# Mutating a minibinder against a fungal ACB domain

A phenylalanine in a loop was the most distinctive residue of an otherwise largely helical site on the target, an ACB domain-containing protein from leotiomyceta. Its partner was a three-helix minibinder of 63 residues.

Target sequence: MPAQQSAEFKKAAEDSRKLKAKPTDNELLELYGLFKQGTQDPPFEQSKAPGMFELKEKAKRGAWEKVHKEGVTAANAQKKYVALVESLKKKYGHN

Starting binder: DLFKEVFEMFKEVAREIYEAVEAGREPKGISDELARFLIRIYELLKSGDEKTAREKVIDFIMQ

Folding the sequences together gives this model.
Amino acid sequence: MPAQQSAEFKKAAEDSRKLKAKPTDNELLELYGLFKQGTQDPPFEQSKAPGMFELKEKAKRGAWEKVHKEGVTAANAQKKYVALVESLKKKYGHN
Amino acid sequence: DLFKEVFEMFKEVAREIYEAVEAGREPKGISDELARFLIRIYELLKSGDEKTAREKVIDFIMQ
């Protein structure tokens, strides 16, 4: 079942697209993994494994799998996402 | 780091595609557009421009 998204999480998702500079490669992948774990749409175990040459899908799934295997709940993933976006706003500026 | 693992995967596949095309073999199961992208990535790596290759890979992933 999809997780309910907090107001803070939805706001953070909007803010992540308004940073004044581009986050690093690892920051972008971490944002993705936390977002997928926070939404659970679908849950990780119900998601489709990427095919041999679906290279971007493999990369994204790897970022998500890291968060999932660490045992991060959807609610905690949303909190971590918000915290990460807040730190990126501080680092890069926003508006 | 996670992107390092991702980039190593891209490098390995890019080398395989590049070598197949150089040998006159048709890369199977891959679109022409993805094959051309991977060839370009490998060409950047051969020229020593890993920075540009990394930038292009993350842009591809996140587009």

All structures and effects on binding described here were computed, and none was measured in a laboratory. In each round, a script mutated the best design so far, called the incumbent, and the variant replaced it only if it ranked higher.

In the starting model, the target's Phe53 and Leu55 lay against a hydrophobic patch formed by binder Met9, Phe10, Val13, Ile30, Leu34 and Leu38. The binder's N-terminus and the beginning of its first helix covered target Asp25, Asn26, Leu29, Ala59, Gly62 and Ala63. Its third helix reached from target Lys22 across to Lys56 and Lys60.

## Round 1: F3R, I30W and F60Q

The variant carrying F3R, I30W and F60Q scored far below the starting design. Binder Phe3 had rested on target Asp25 and Leu29, Ile30 on target Phe53, and Phe60 on target Lys56. Two aromatic rings became polar side chains while a loop residue grew much larger. The variant could not be placed reliably, so the responsible change remained unknown.

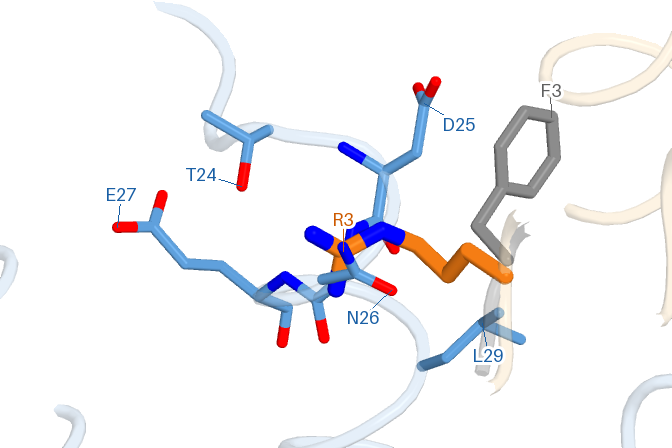
F3R overlaid on the earlier pose near target Asp25, Asn26 and Leu29, with the old side chain gray, the new one orange and target residues blue. These views use one predicted model apiece and draw its polar contacts as dashes; the discussion ignores those that don't recur across predictions.

## Round 2: D1E and L2R

Together, D1E and L2R ranked lower than the incumbent. Binder Asp1 had hydrogen-bonded to target Asn26, which the longer Glu1 only grazed. Binder Arg2 stayed against target Gly62 and Ala63 and gained a backbone hydrogen bond to Asn26, but lost the leucine's contact with target Leu29. The new bond probably did not make up for these losses.

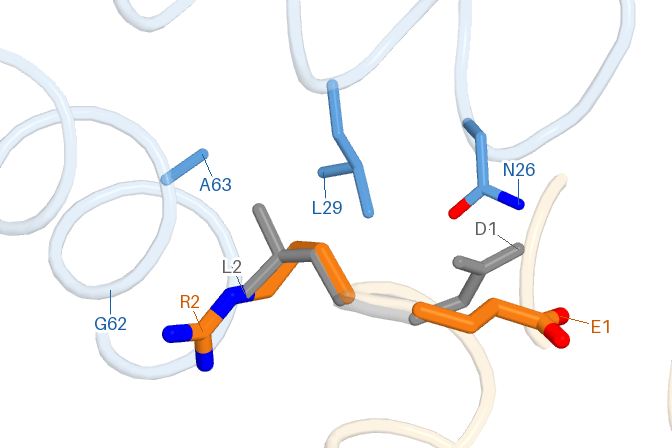
L2R and D1E beside target Asn26, Leu29, Gly62 and Ala63.

## Round 3: L34S and F60M

With L34S and F60M, the design ranked far lower. Leu34, in the binder's second helix, had lain against target Phe53, and a small, polar serine would be expected to cover that ring poorly. No dependable pose emerged to test this idea or to show how binder Met60 met target Lys56.

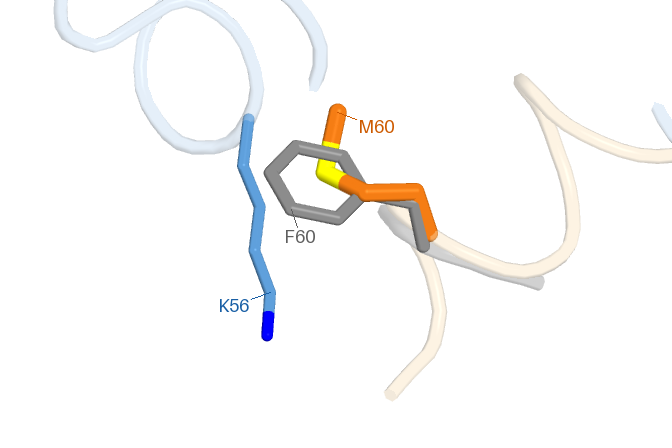
F60M next to target Lys56.

## Round 4: D1H, I58H and F60Q

D1H, I58H and F60Q scored far below the incumbent. They replaced the binder's hydrogen-bonding partner for target Asn26 and put polar groups where its third helix had leaned on target Asp25 and Lys56. Loss of nonpolar surface may have mattered, but the modelled complex was too uncertain to interpret.

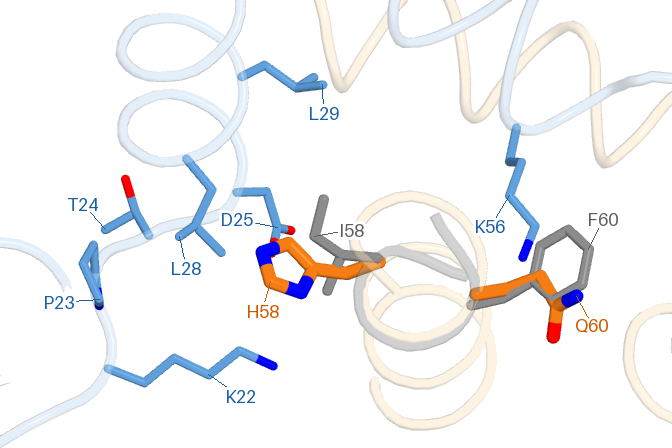
I58H and F60Q superimposed on the earlier pose, near target Asp25, Leu28, Leu29 and Lys56.

## Round 5: G29Y, F60K and Q63Y

The combination of G29Y, F60K and Q63Y also ranked far lower. Binder Gly29 and Gln63, both outside the helices, had only brushed target Phe53 and Lys56, respectively. A lysine at binder position 60 might have repelled target Lys56, and replacing glycine might have strained the loop, although no trustworthy placement supported either explanation.

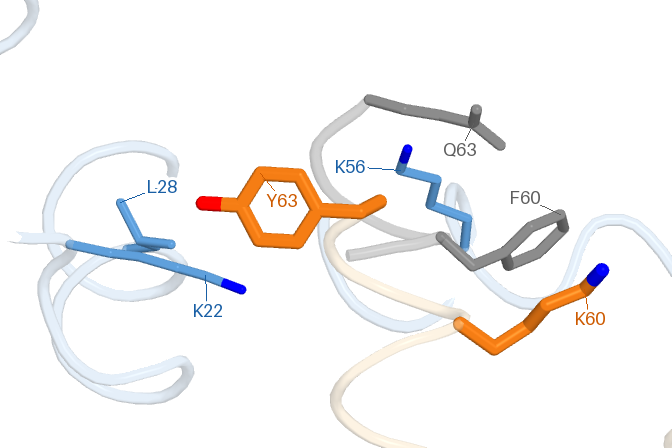
Q63Y and F60K with target Lys22, Leu28 and Lys56.

## Round 6: L2W, V13F and L34W

Introducing L2W, V13F and L34W produced a variant that scored far below the incumbent. Each enlarged a binder side chain already in contact: Leu2 with target Leu29, Gly62 and Ala63, and Val13 and Leu34 with target Phe53. Crowding was a plausible cause, but the prediction did not settle on a binding mode.

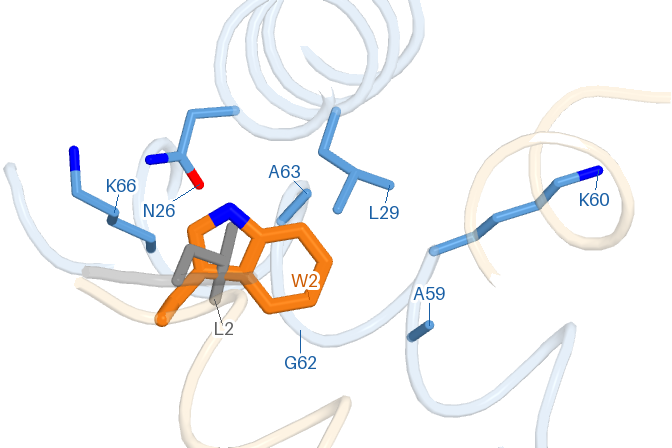
L2W among target residues including Leu29, Gly62 and Ala63.

## Round 7: L2M, F3S and I30L

The design bearing L2M, F3S and I30L ranked far lower. Binder Met2 reached target Lys66 but left Leu29, while binder Ser3 lost both the packing against target Asp25 and Leu29 and the backbone hydrogen bond to Asn26. Binder Leu30 still met target Phe53. The damage thus appeared to lie near the N-terminus, and a new contact between binder Met62 and target Leu29 did not offset it.

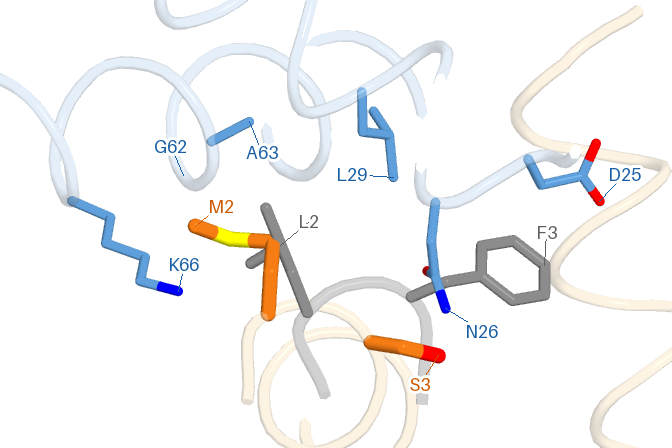
L2M and F3S facing target Asp25, Asn26, Leu29, Gly62, Ala63 and Lys66.

## Round 8: F3A, I30P and I58M

F3A, I30P and I58M scored far above the starting design, and all three were carried forward. Binder Ala3 gave up target Leu29 but sat against Asp25 and Asn26, preserving the backbone hydrogen bond. From the binder's third helix, Met58 reached target Leu28 and Leu29 as well as the Asp25 that isoleucine had touched. Binder Pro30 remained on target Phe53 and may have stiffened its own loop.

Flexible, unbranched methionine seemed to take over hydrophobic surface vacated by the phenylalanine. Because the mutations arrived together, however, none could be credited individually.

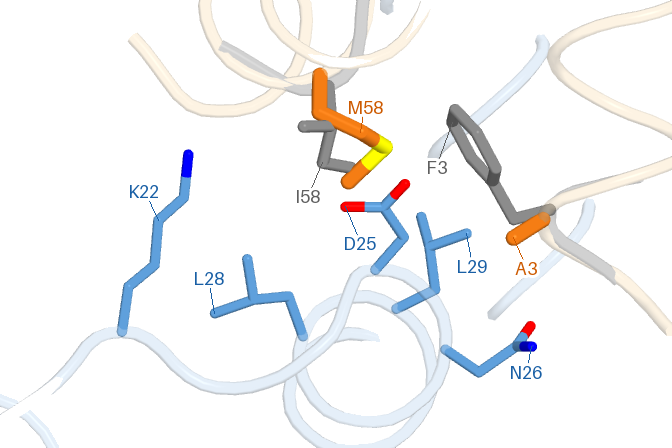
F3A and I58M alongside target Lys22, Asp25, Asn26, Leu28 and Leu29.

## Round 9: R25K and F60D

Against the new incumbent, R25K with F60D ranked far lower. Binder position 25 had no persistent target contact in either form, and binder Asp60 still lay against target Lys56, though without a salt bridge. Elsewhere, binder Met58 left target Leu28 and binder Ile61 lost its backbone hydrogen bond to target Lys60. The third helix may have become less well seated, outweighing a backbone hydrogen bond gained between binder Leu2 and target Asn26.

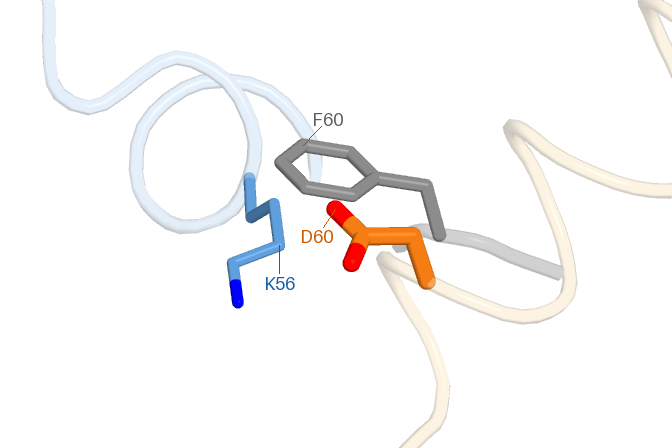
F60D beside target Lys56.

## Round 10: D1S and F60D

Pairing D1S with F60D likewise scored far below the incumbent. Binder Ser1 lost the hydrogen bond to target Asn26, and binder Asp60 scarcely reached target Lys56. Although the binder's Leu2 again gained its backbone bond, its Ala3 no longer packed against target Asp25 and Asn26, nor its Met58 against target Leu28. Both ends of the binder appeared to have loosened.

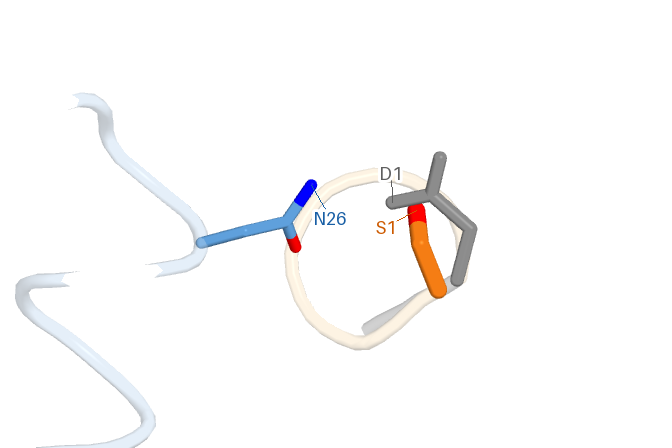
D1S near target Asn26.

## Round 11: F10Y, Y42M and F60D

F10Y, Y42M and F60D ranked about level with the incumbent and were not retained. Binder Tyr10 stayed on target Leu55 and added a hydrogen bond to the backbone of target Lys56, while binder position 42 remained without a stable contact. Binder Asp60 hardly met Lys56, and the binder lost Ala3's packing against target Asn26 and Ile61's bond to target Lys60, although Leu2 gained its backbone bond. The tyrosine may have compensated for the aspartate, but no variant separated their effects.

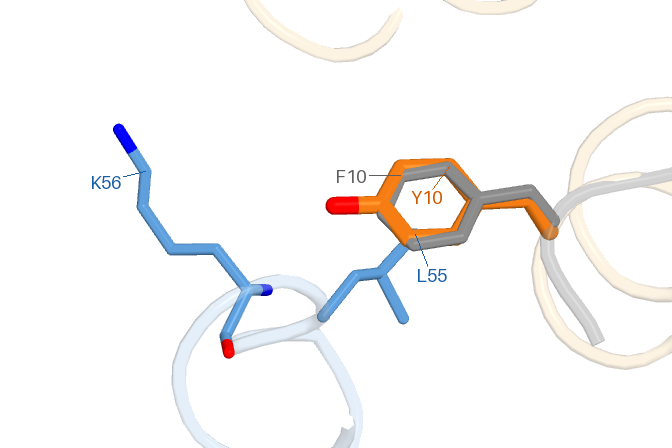
F10Y with target Leu55 and Lys56.

## Round 12: M9V, F10W and M58R

A variant with M9V, F10W and M58R scored far below the incumbent. The first two mutations reshaped the binder's cover over target Leu55, and the third put a charge where methionine had met target Leu28 and Leu29. Any could have disrupted packing, and the lack of a credible pose left the cause open.

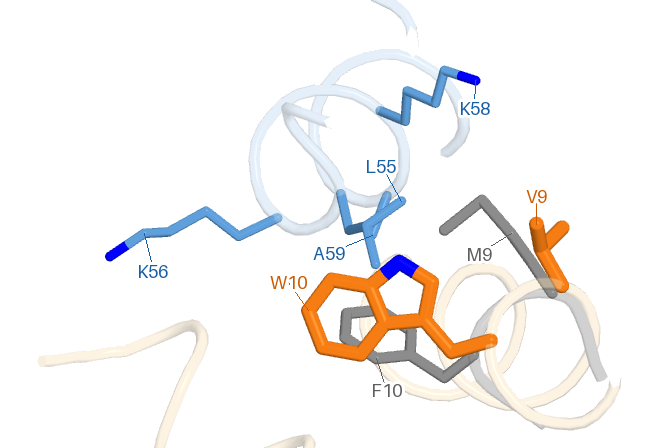
F10W and M9V laid over the earlier pose, by target Leu55, Lys56, Lys58 and Ala59.

## Round 13: L2F and F60Y

L2F and F60Y ranked higher, and this variant became the incumbent. Binder Phe2 kept the contacts with target Leu29, Gly62 and Ala63, where the small glycine and alanine plausibly left room for a flat ring. Binder Tyr60 preserved an aromatic face against the long side chain of target Lys56.

Farther away, binder Leu34 gained contact with target Leu55 and binder Arg54 formed a salt bridge with target Asp25, while binder Met62 left target Leu28. The advantage may therefore have come partly from a wider adjustment of the interface, and it could not be assigned to either mutation.

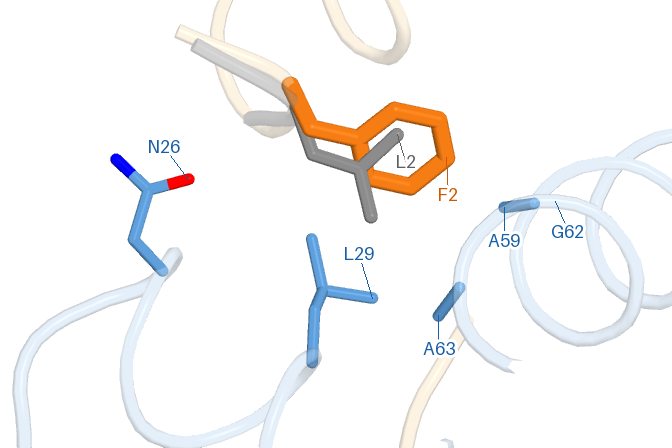
L2F amid target Asn26, Leu29, Ala59, Gly62 and Ala63.

## Round 14: F10Y, Y60F and I61V

With F10Y, Y60F and I61V, the design scored far below the updated incumbent. Binder Tyr10 hydrogen-bonded to the backbone of target Leu55 and Lys56, and binder Phe60 stayed on Lys56, but the shorter Val61 no longer reached it. The binder's Met9, Val13 and Met58 also lost target Leu55, Phe53 and Leu28, respectively. The added hydrogen bonds and new packing by binder Phe2 and Met62 apparently counted for less than these losses.

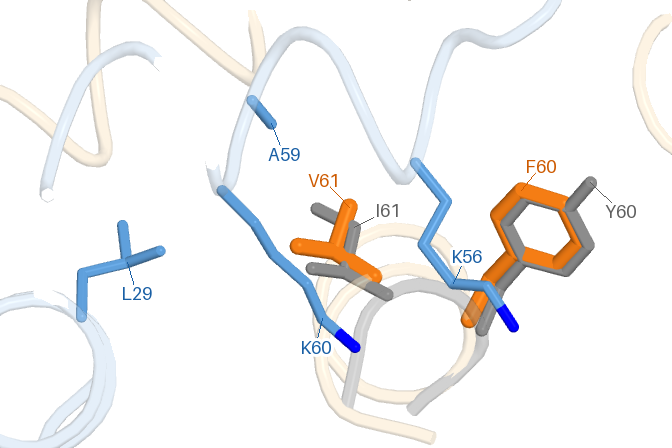
I61V and Y60F opposite target Leu29, Lys56, Ala59 and Lys60.

## Round 15: D1Q, M9K and Y60D

D1Q, M9K and Y60D together ranked far lower. Binder Met9 had lain on target Leu55 and Lys58, so its replacement would have brought positive charge toward a hydrophobic residue and another lysine. The binder's partners for target Asn26 and Lys56 changed too, and the predicted arrangement was too doubtful to distinguish among these causes.

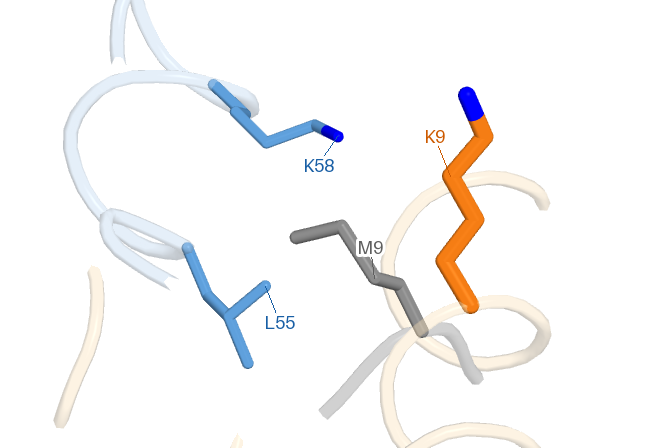
M9K near target Leu55 and Lys58.

## Round 16: F2L, V6A and F10Y

The variant combining F2L, V6A and F10Y scored far below the incumbent. Binder Leu2 gained a backbone hydrogen bond to target Asn26 but lost Gly62, and binder Ala6 only skimmed target Ala59. The binder's Ala3 packing and Arg54 salt bridge also disappeared. Its Tyr10 again bonded to the target backbone, and its Met9 and Met62 gained contacts, yet the smaller side chains probably left the first helix fitting less closely.

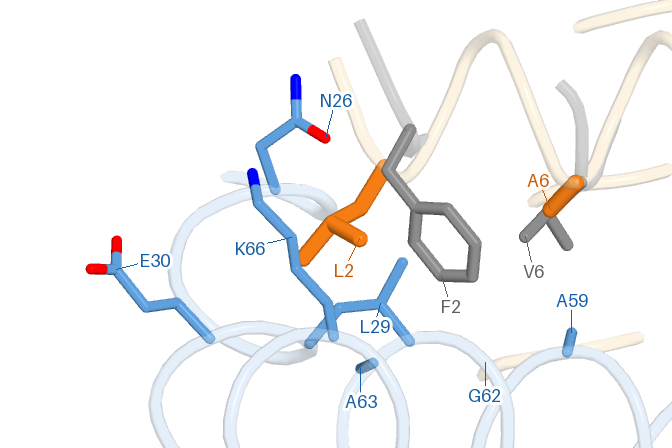
F2L and V6A with target residues including Asn26, Leu29, Ala59, Gly62 and Ala63.

## Round 17: A3R and R54K

A3R and R54K ranked far lower than the incumbent. Arginine may have been too bulky for the place binder Ala3 held against target Asp25 and Asn26. Binder Lys54 kept its positive charge but lacked arginine's reach and forked head for pairing with target Asp25. Neither effect could be checked, as the binder had no well-defined position.

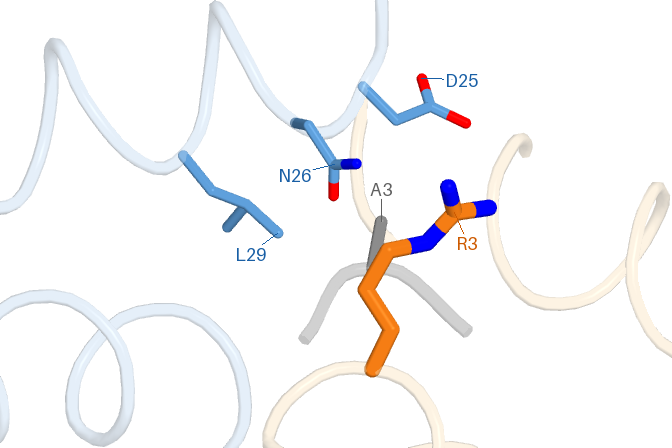
A3R beside target Asp25, Asn26 and Leu29.

## Round 18: A3F, R54K and Y60Q

Combining A3F, R54K and Y60Q gave a design that scored far below the incumbent. Phenylalanine had fitted at binder position 3 initially, but might now have competed with binder Met58 for target Leu29. The variant also altered the salt-bridge partner of target Asp25 and removed the ring beside target Lys56. Its own contacts could not be established.

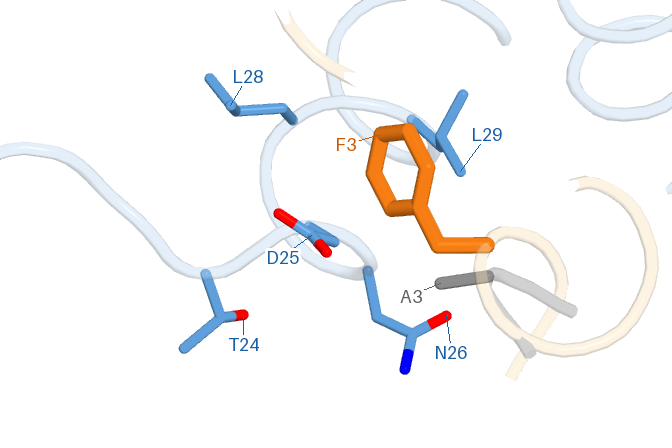
A3F mapped onto the earlier pose, with target Thr24, Asp25, Asn26, Leu28 and Leu29.

## Round 19: A3P, P30A and R54K

The design with A3P, P30A and R54K ranked far lower. Proline lacks an amide hydrogen, which may have cost binder position 3 its backbone bond to target Asn26, and binder Ala30 offered target Phe53 less surface. No reliable complex emerged, as with every variant containing R54K, although that mutation was never tested alone.

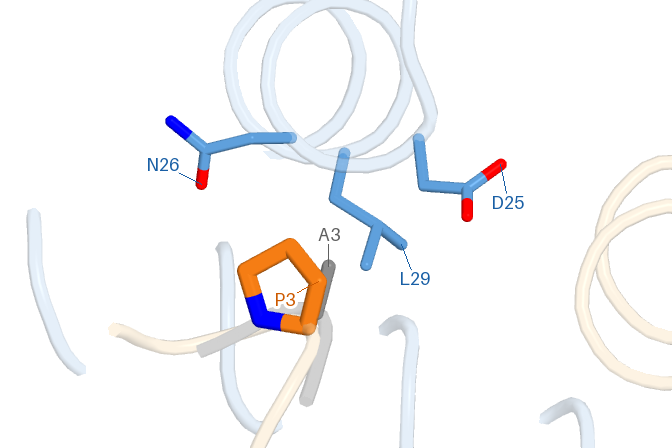
A3P next to target Asp25, Asn26 and Leu29.

## The resulting design: L2F, F3A, I30P, I58M and F60Y

The best design was that of round 13, which added L2F and F60Y to F3A, I30P and I58M. It ranked far higher than the start, and its interface was predicted with confidence.

Final binder: DFAKEVFEMFKEVAREIYEAVEAGREPKGPSDELARFLIRIYELLKSGDEKTAREKVMDYIMQ

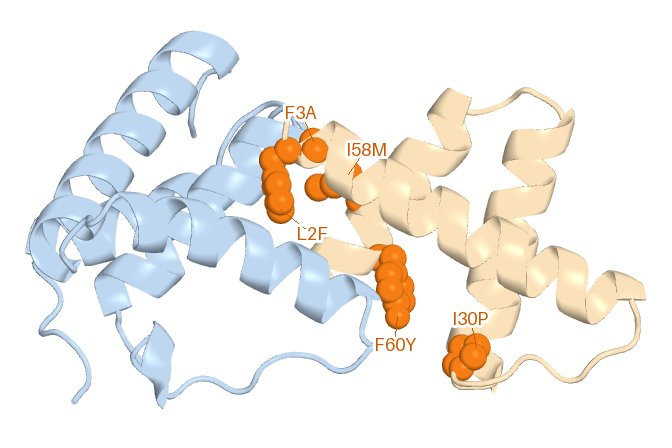
The final complex, with the target pale blue, the binder pale orange and side chains that differ from the start as orange spheres.

## What the predictions favored

The predictions favored continuous hydrophobic cover over target Phe53 and Leu55, supplied by binder Met9, Phe10, Val13, Pro30, Leu34 and Leu38. Near the binder's N-terminus, they favored Asp1 bonded to target Asn26, a phenyl ring at position 2 over target Leu29, Gly62 and Ala63, and Val6 against target Ala59. A small alanine at binder position 3 fared well in company with a flexible methionine at 58 that reached target Leu28 and Leu29.

Along the binder's third helix, the preferred design paired Arg54 with target Asp25 and Asp59 with target Lys22. It placed an aromatic residue at binder position 60 against target Lys56, while binder Ile61 spanned target Lys56, Ala59 and Lys60.

The predictions generally disfavored polar or charged replacements at the binder's packing positions, tryptophan in the interface, shortening of its Val6 or Ile61, and lysine in place of its Arg54. Since every round combined mutations, these preferences remained inferences. Across them, an added hydrogen bond never lifted a design above the incumbent when established packing was lost alongside it.